Biochemist: The target is bacteriohemerythrin from Desulfuromonadia: MPIIEWDKKFELGMQPFDEHHKHLVSLLNEVYDDFAGGSDREALGIVLDMLIDYAMNHFAAEELRMGLHEYPQFRQHCEEHDKFYRRIVEIQNNFHMGKGDLSLEVMNFLGSWLSEHILKSDADYGRFAVGLPPVAG

The starting design is an 83-residue minibinder: MYIEELMEIYREFREIVKKLKRNMRGSRRYKPILKYIKKEYKKIREIARNVSEGEEEEALREMREIIERLRKVVEEMIRRANQ

This is the structural model for those sequences.
Amino acid sequence: MPIIEWDKKFELGMQPFDEHHKHLVSLLNEVYDDFAGGSDREALGIVLDMLIDYAMNHFAAEELRMGLHEYPQFRQHCEEHDKFYRRIVEIQNNFHMGKGDLSLEVMNFLGSWLSEHILKSDADYGRFAVGLPPVAG
Amino acid sequence: MYIEELMEIYREFREIVKKLKRNMRGSRRYKPILKYIKKEYKKIREIARNVSEGEEEEALREMREIIERLRKVVEEMIRRANQ
């Protein structure tokens, strides 16, 4: 069972962000599958790193477009990205330094955060952006 | 667009890792290949981290060369494991 079950409700009508979100959900589910299936630490670390790298670039692309669109909740949205980034970098560092393993609690946090972020915060931006021309990003 | 092409490179890397996991997870060669892939991924991350304005296309070219080498190595190792 995936930690986030992808559904059409995640499709906000915003390309390329809908594809980014689908890939992020898929990556997180892969981290969970490796975690739950007892994958070796090396493989789990690679998938965790891929999740983080993909998320960082996705956040940068969103923030660029939100800034160009003058999205009223731009600063609040960036703060959500910053909070998530700090937490996941802490998880990543602890994992690679041998100070901590991934846990069900960590995986549930990541799942809840990503799902709620897309369905609420990104969806709010999607509603604001309806009818606006696409911009580079 | 640099960001979108970079994200595509990460997608391609992920597909290579998935192919390795799917086809070689029981093999004694799995862990050494995985370590090789991790080393090459660090090179991609380093190139991406150090890109200066105006150097994006060269950086993407370098990263795509790494991806192509990785793909060839993984495919060859899978082929040998199936012989």

Where do they meet?

Structural biologist: Every structure and binding outcome here is computed, with nothing measured. The binder lays its first two helices across a mostly helical surface. At one end, binder Met7 nestles among target His20, Tyr54, Asn57 and His58. Target Ile46 and Met50 form a nonpolar middle, flanked by the acidic Glu30, Asp34, Asp40, Glu42, Asp49 and Asp53.

Biochemist: How is predicted binding affected by R14H?

Structural biologist: Positively, and this design becomes the running best. In helix 1, binder Arg14 hydrogen-bonds to target Ser26 and forms a salt bridge with Glu30. Histidine trades these for hydrogen bonds to target His23 and Glu30, while still touching Leu27 and Met50. A compact ring may suit this partly polar, partly greasy spot better than a long, flexible chain.

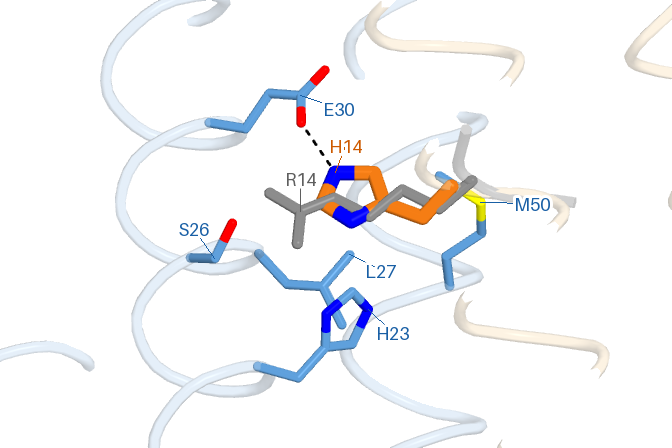
R14H is shown with target His23, Ser26, Leu27, Glu30 and Met50, with the old side chain gray, the new one orange and target residues blue. These views use one predicted model apiece and draw its polar contacts as dashes; a bond that most other predictions lack is treated as absent in the text.

Biochemist: Does K18E/K38A/R45N compromise binding relative to the running best?

Structural biologist: Yes, it is predicted to. Binder Glu18 puts a negative charge beside target Glu30, where lysine had rested. In helix 2, Ala38 still touches target Ile46, but Asn45 replaces salt bridges to target Asp49 and Asp53 with a hydrogen bond to Asp53. Removing positive charge opposite an acidic surface probably hurts, though no single substitution can be blamed.

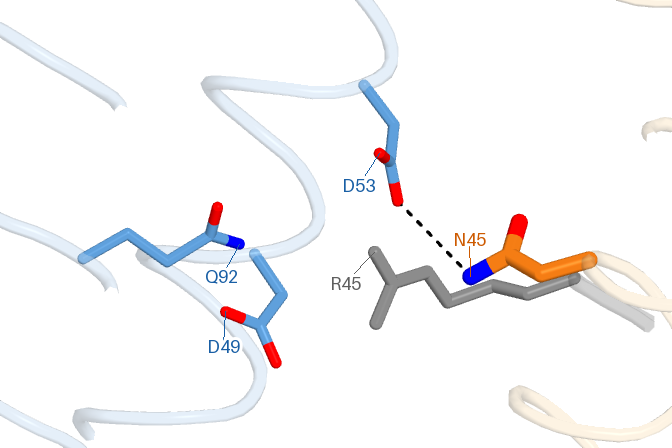
R45N is shown with target Asp49, Asp53 and Gln92.

Biochemist: If you tried R11E in the binder, what would you anticipate?

Structural biologist: Essentially no change in predicted binding, so Arg11 stays. Both side chains lie against target His23, and glutamate adds packing and a hydrogen bond with target Tyr54. Meanwhile, binder Arg45 loses its salt bridge to target Asp49. These changes may cancel, or each may matter little.

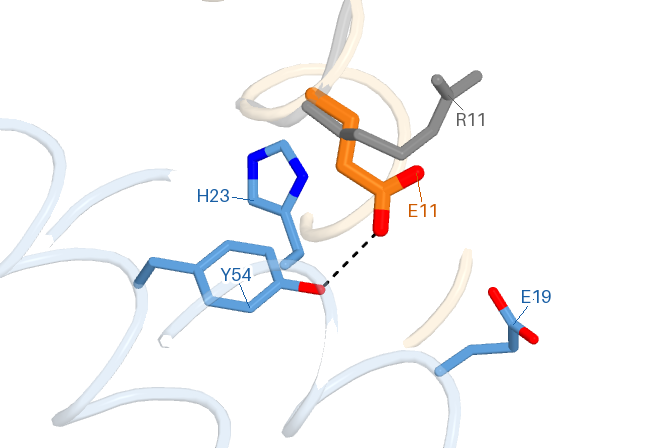
R11E is shown with target Glu19, His23 and Tyr54.

Biochemist: Is the Y30F design an improvement over the running best?

Structural biologist: No, it is computed to be on par, and isn't kept. Binder Tyr30, in helix 2, touches and hydrogen-bonds to target Asp40. Phenylalanine lacks the hydroxyl and makes no lasting contact, so that interaction appears dispensable.

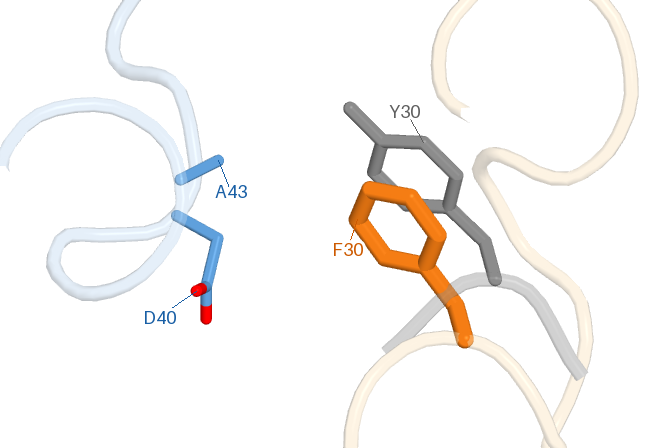
Y30F is shown with target Asp40 and Ala43.

Biochemist: After M7Y, does binding go down?

Structural biologist: Yes, predicted binding drops sharply. Binder Met7 fits among target His20, Tyr54, Asn57 and His58, but the tyrosine design cannot be placed reliably, leaving no new contacts to interpret. My inference is that a large, rigid ring doesn't fit where flexible methionine does.

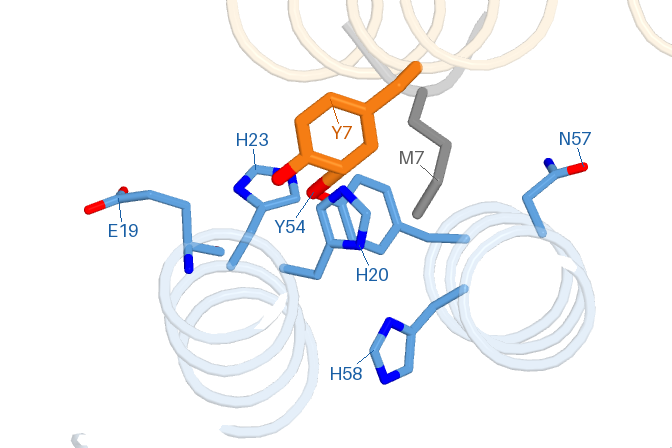
M7Y is shown with target Glu19, His20, His23, Tyr54, Asn57 and His58.

Biochemist: How does M7E/Y10W/Y30S affect binding?

Structural biologist: Negatively, in the prediction. Binder Glu7 hydrogen-bonds to target Tyr54, Asn57 and the His58 backbone. Trp10 keeps tyrosine's contact with target Asp53 and adds Tyr54, while Ser30 lets go of target Asp40. Binder Glu4 also loses target Pro16 and His20. Burying a charge at position 7 may cost more than its hydrogen bonds repay, but the substitutions aren't separated.

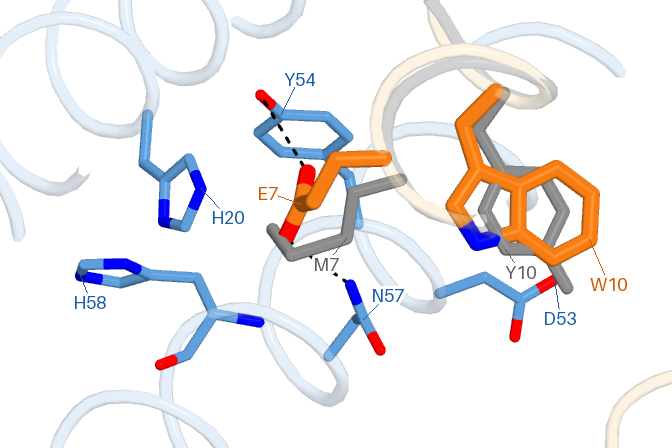
M7E and Y10W are shown with target His20, Asp53, Tyr54, Asn57 and His58.

Biochemist: Does V17I compromise binding?

Structural biologist: No, it is predicted to match the running best, which keeps valine. Binder Val17, in helix 1, touches target Met50, and isoleucine also reaches Ile46. Both suit this nonpolar patch, and the extra carbon brings no evident benefit.

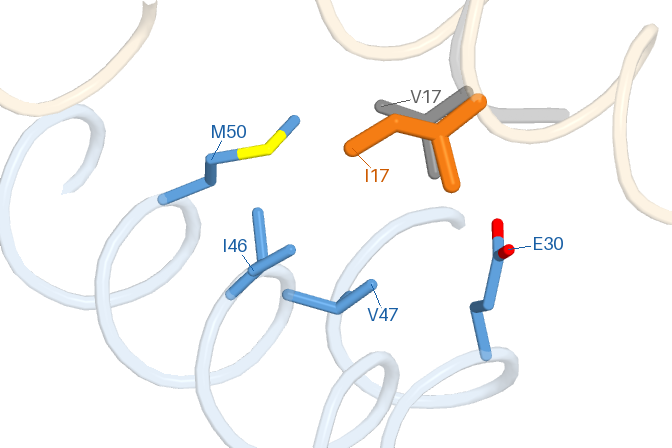
V17I is shown with target Glu30, Ile46, Val47 and Met50.

Biochemist: What would you anticipate from K21R?

Structural biologist: A decline in predicted binding. Binder Lys21 forms salt bridges with target Glu30 and Asp34. Arginine keeps them, adds target Asp40 and touches Ala43. Binder Arg45 loses its bridge to target Asp49, but that also happens in designs that hold level, so the contacts don't explain this result.

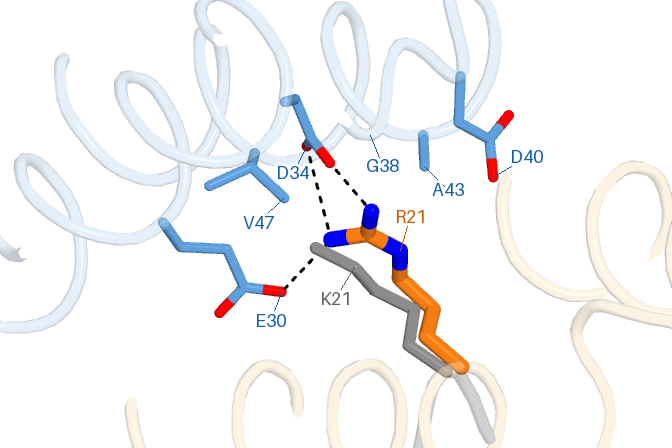
K21R is shown with target Glu30, Asp34, Gly38, Asp40, Ala43 and Val47.

Biochemist: Is R11A/F13Y/Y41F an improvement over the running best?

Structural biologist: No, it is a predicted step backward. Binder Ala11 still touches target His23, and Tyr13 adds target Ile46 to phenylalanine's contact with Met50. Binder Phe41 stays on target Met50 but cannot hydrogen-bond to Asp53. The shortened side chain, the new hydroxyl near nonpolar residues or the missing bond could each contribute.

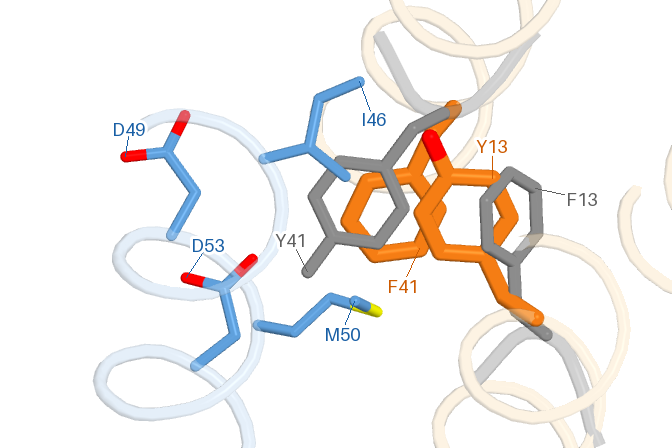
Y41F and F13Y are shown with target Ile46, Asp49, Met50 and Asp53.

Biochemist: With Y41F alone, does binding go down?

Structural biologist: No, modelled binding stays level, and Tyr41 is retained. Phenylalanine rests against target Asp49 and Met50, while binder Tyr10 takes over hydrogen bonding to target Asp53. The previous decline therefore probably involves R11A, F13Y or the combination of substitutions.

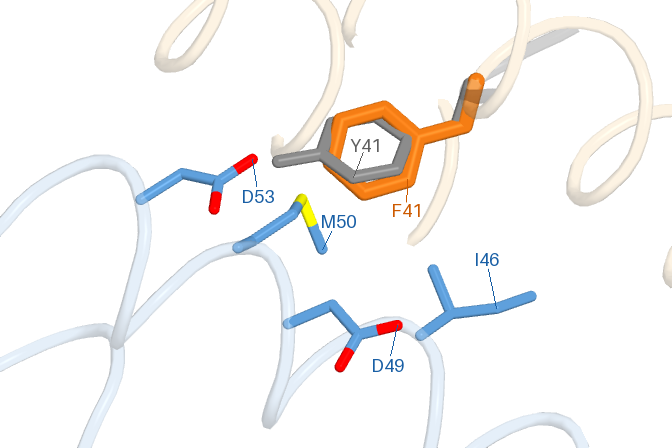
Y41F is shown with target Ile46, Asp49, Met50 and Asp53.

Biochemist: How is binding affected by M7K/K18R/R25V?

Structural biologist: Very negatively, by prediction. In the running best, Met7 occupies its pocket, Lys18 touches target Glu30, and the loop residue Arg25 pairs with target Asp34. No trustworthy arrangement emerges for the new design. A charge in the pocket is a plausible cause, given the other position 7 results, but losing Arg25 or changing Lys18 may also matter.

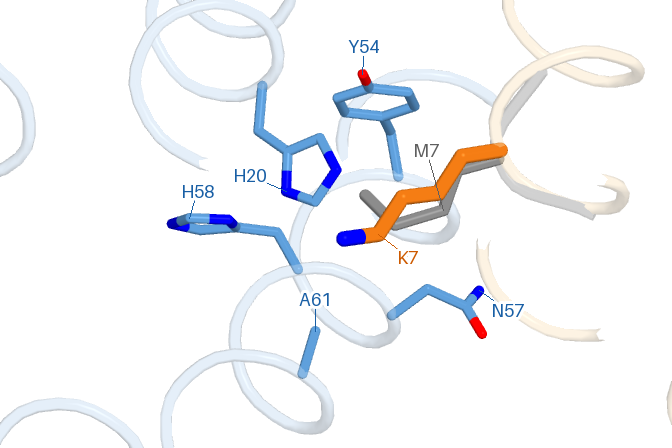
M7K is laid onto the earlier design's pose, with target His20, Tyr54, Asn57, His58 and Ala61.

Biochemist: Does R45Y compromise binding relative to the running best?

Structural biologist: Yes, computed binding weakens. Binder Arg45 forms salt bridges with target Asp49 and Asp53, whereas tyrosine merely leans on Asp53. Those acids sit a helical turn apart and seem to favor a positive partner, which also fits the decline of the design containing R45N.

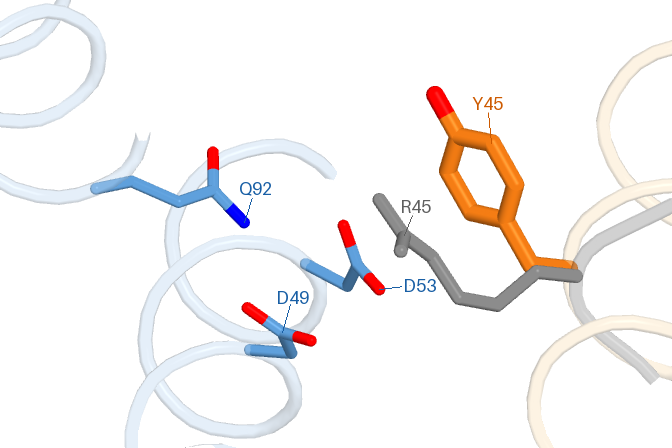
R45Y is shown with target Asp49, Asp53 and Gln92.

Biochemist: If you tried Y10M, what outcome would you expect?

Structural biologist: An improvement in predicted binding, and it joins R14H in the running best. Binder Tyr10 touches target Asp53, and methionine reaches Tyr54 as well. Neighboring binder Arg11 gains contact with target Glu19 and Tyr54, including a hydrogen bond to the latter. A slim, flexible side chain may settle against the target ring more easily.

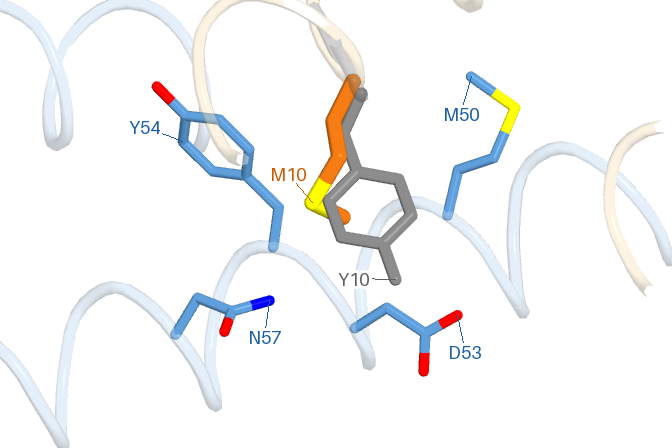
Y10M is shown with target Met50, Asp53, Tyr54 and Asn57.

Biochemist: Is E4F/M7L an improvement over that design?

Structural biologist: Yes, a predicted improvement, and both substitutions carry forward. Binder Glu4 touches target Pro16 and hydrogen-bonds to His20, but sits near the like-charged Glu19. Phenylalanine removes that repulsion and spreads over target Pro16, Phe17, His20, Ala61 and Gly137. Binder Leu7 keeps methionine's pocket partners. Broader nonpolar packing at position 4 is a tempting explanation, but the credit belongs to the pair.

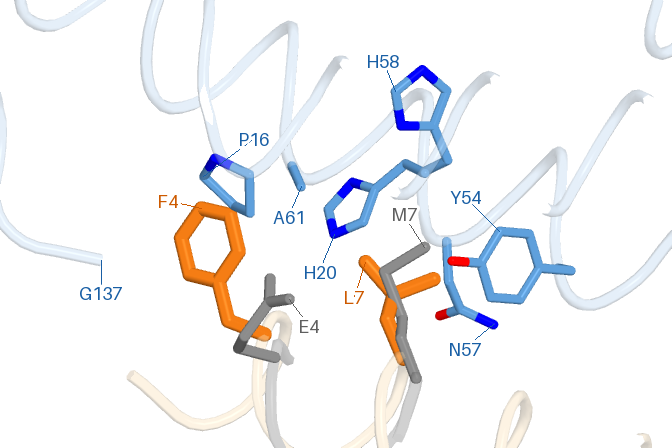
M7L and E4F are shown with target Pro16, His20, Tyr54, Asn57, His58, Ala61 and Gly137.

Biochemist: After I3L/K35R/E46N, does binding go down?

Structural biologist: No, it is predicted to go up, making this the running best. Binder Ile3 touches target Asn57 and Ala61, while leucine shifts to Ala60 and Ala61. Binder Lys35 only grazes target Glu42, whereas arginine forms a salt bridge. Binder position 46 makes no persistent contact either way, though removing an acid may help near an acidic target. Binder Met1 and Leu6 also gain target Ala61 and Asn57, respectively. Each substitution's share is unknown.

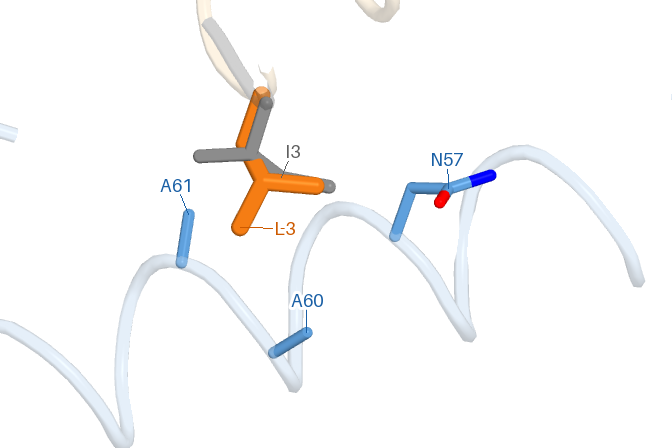
I3L is shown with target Asn57, Ala60 and Ala61.

Biochemist: How is binding affected by R11E/S27H?

Structural biologist: It isn't, really, in the prediction, so neither is kept. Binder Glu11 again retains target His23 and adds a hydrogen bond to Tyr54, while binder Val17 loses touch with target Met50. At loop position 27, neither serine nor histidine engages the target steadily.

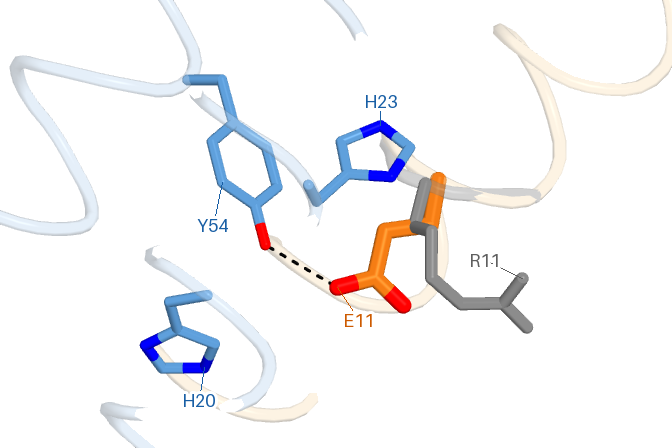
R11E is shown with target His20, His23 and Tyr54.

Biochemist: Which design is best overall?

Structural biologist: The one carrying I3L/E4F/M7L/Y10M/R14H/K35R/E46N. Its interface is confidently modelled, and it is predicted to bind far better than the start. Its sequence is: MYLFELLEIMREFHEIVKKLKRNMRGSRRYKPILRYIKKEYKKIRNIARNVSEGEEEEALREMREIIERLRKVVEEMIRRANQ

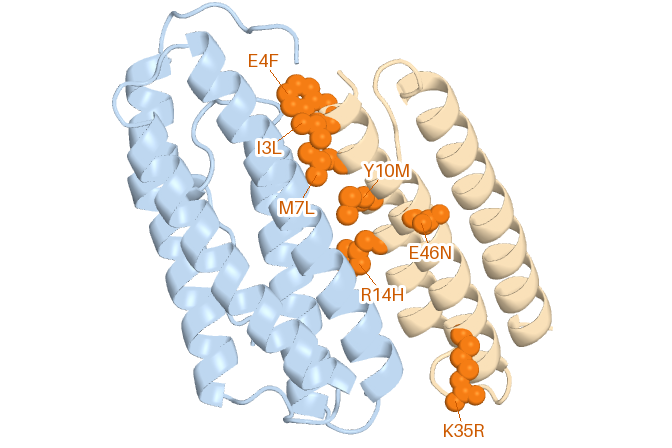
The whole final complex is shown with the target pale blue, the binder pale orange and the side chains that differ from the start as orange spheres.

Biochemist: What does this target want from a binder?

Structural biologist: The predictions favor a nonpolar face early in helix 1. Leu7 sits among target His20, Tyr54, Asn57 and His58, supported by Leu3 on target Ala60 and Ala61, Phe4 on target Pro16 and Phe17, and Met10 on target Tyr54. Further along, they favor a compact hydrogen-bonding histidine at 14, with binder Phe13, Val17 and an aromatic ring at 41 covering target Met50.

Around that core, they favor positive side chains facing acids: Lys21 for target Glu30 and Asp34, Arg45 for target Asp49 and Asp53, and perhaps Arg35 for target Glu42. Binder positions 11, 17, 30 and 41 tolerate some change.

The predictions argue against tyrosine and probably any charge at position 7, against removing the positive charge at 45, and against arginine at 21, even though it makes additional contacts.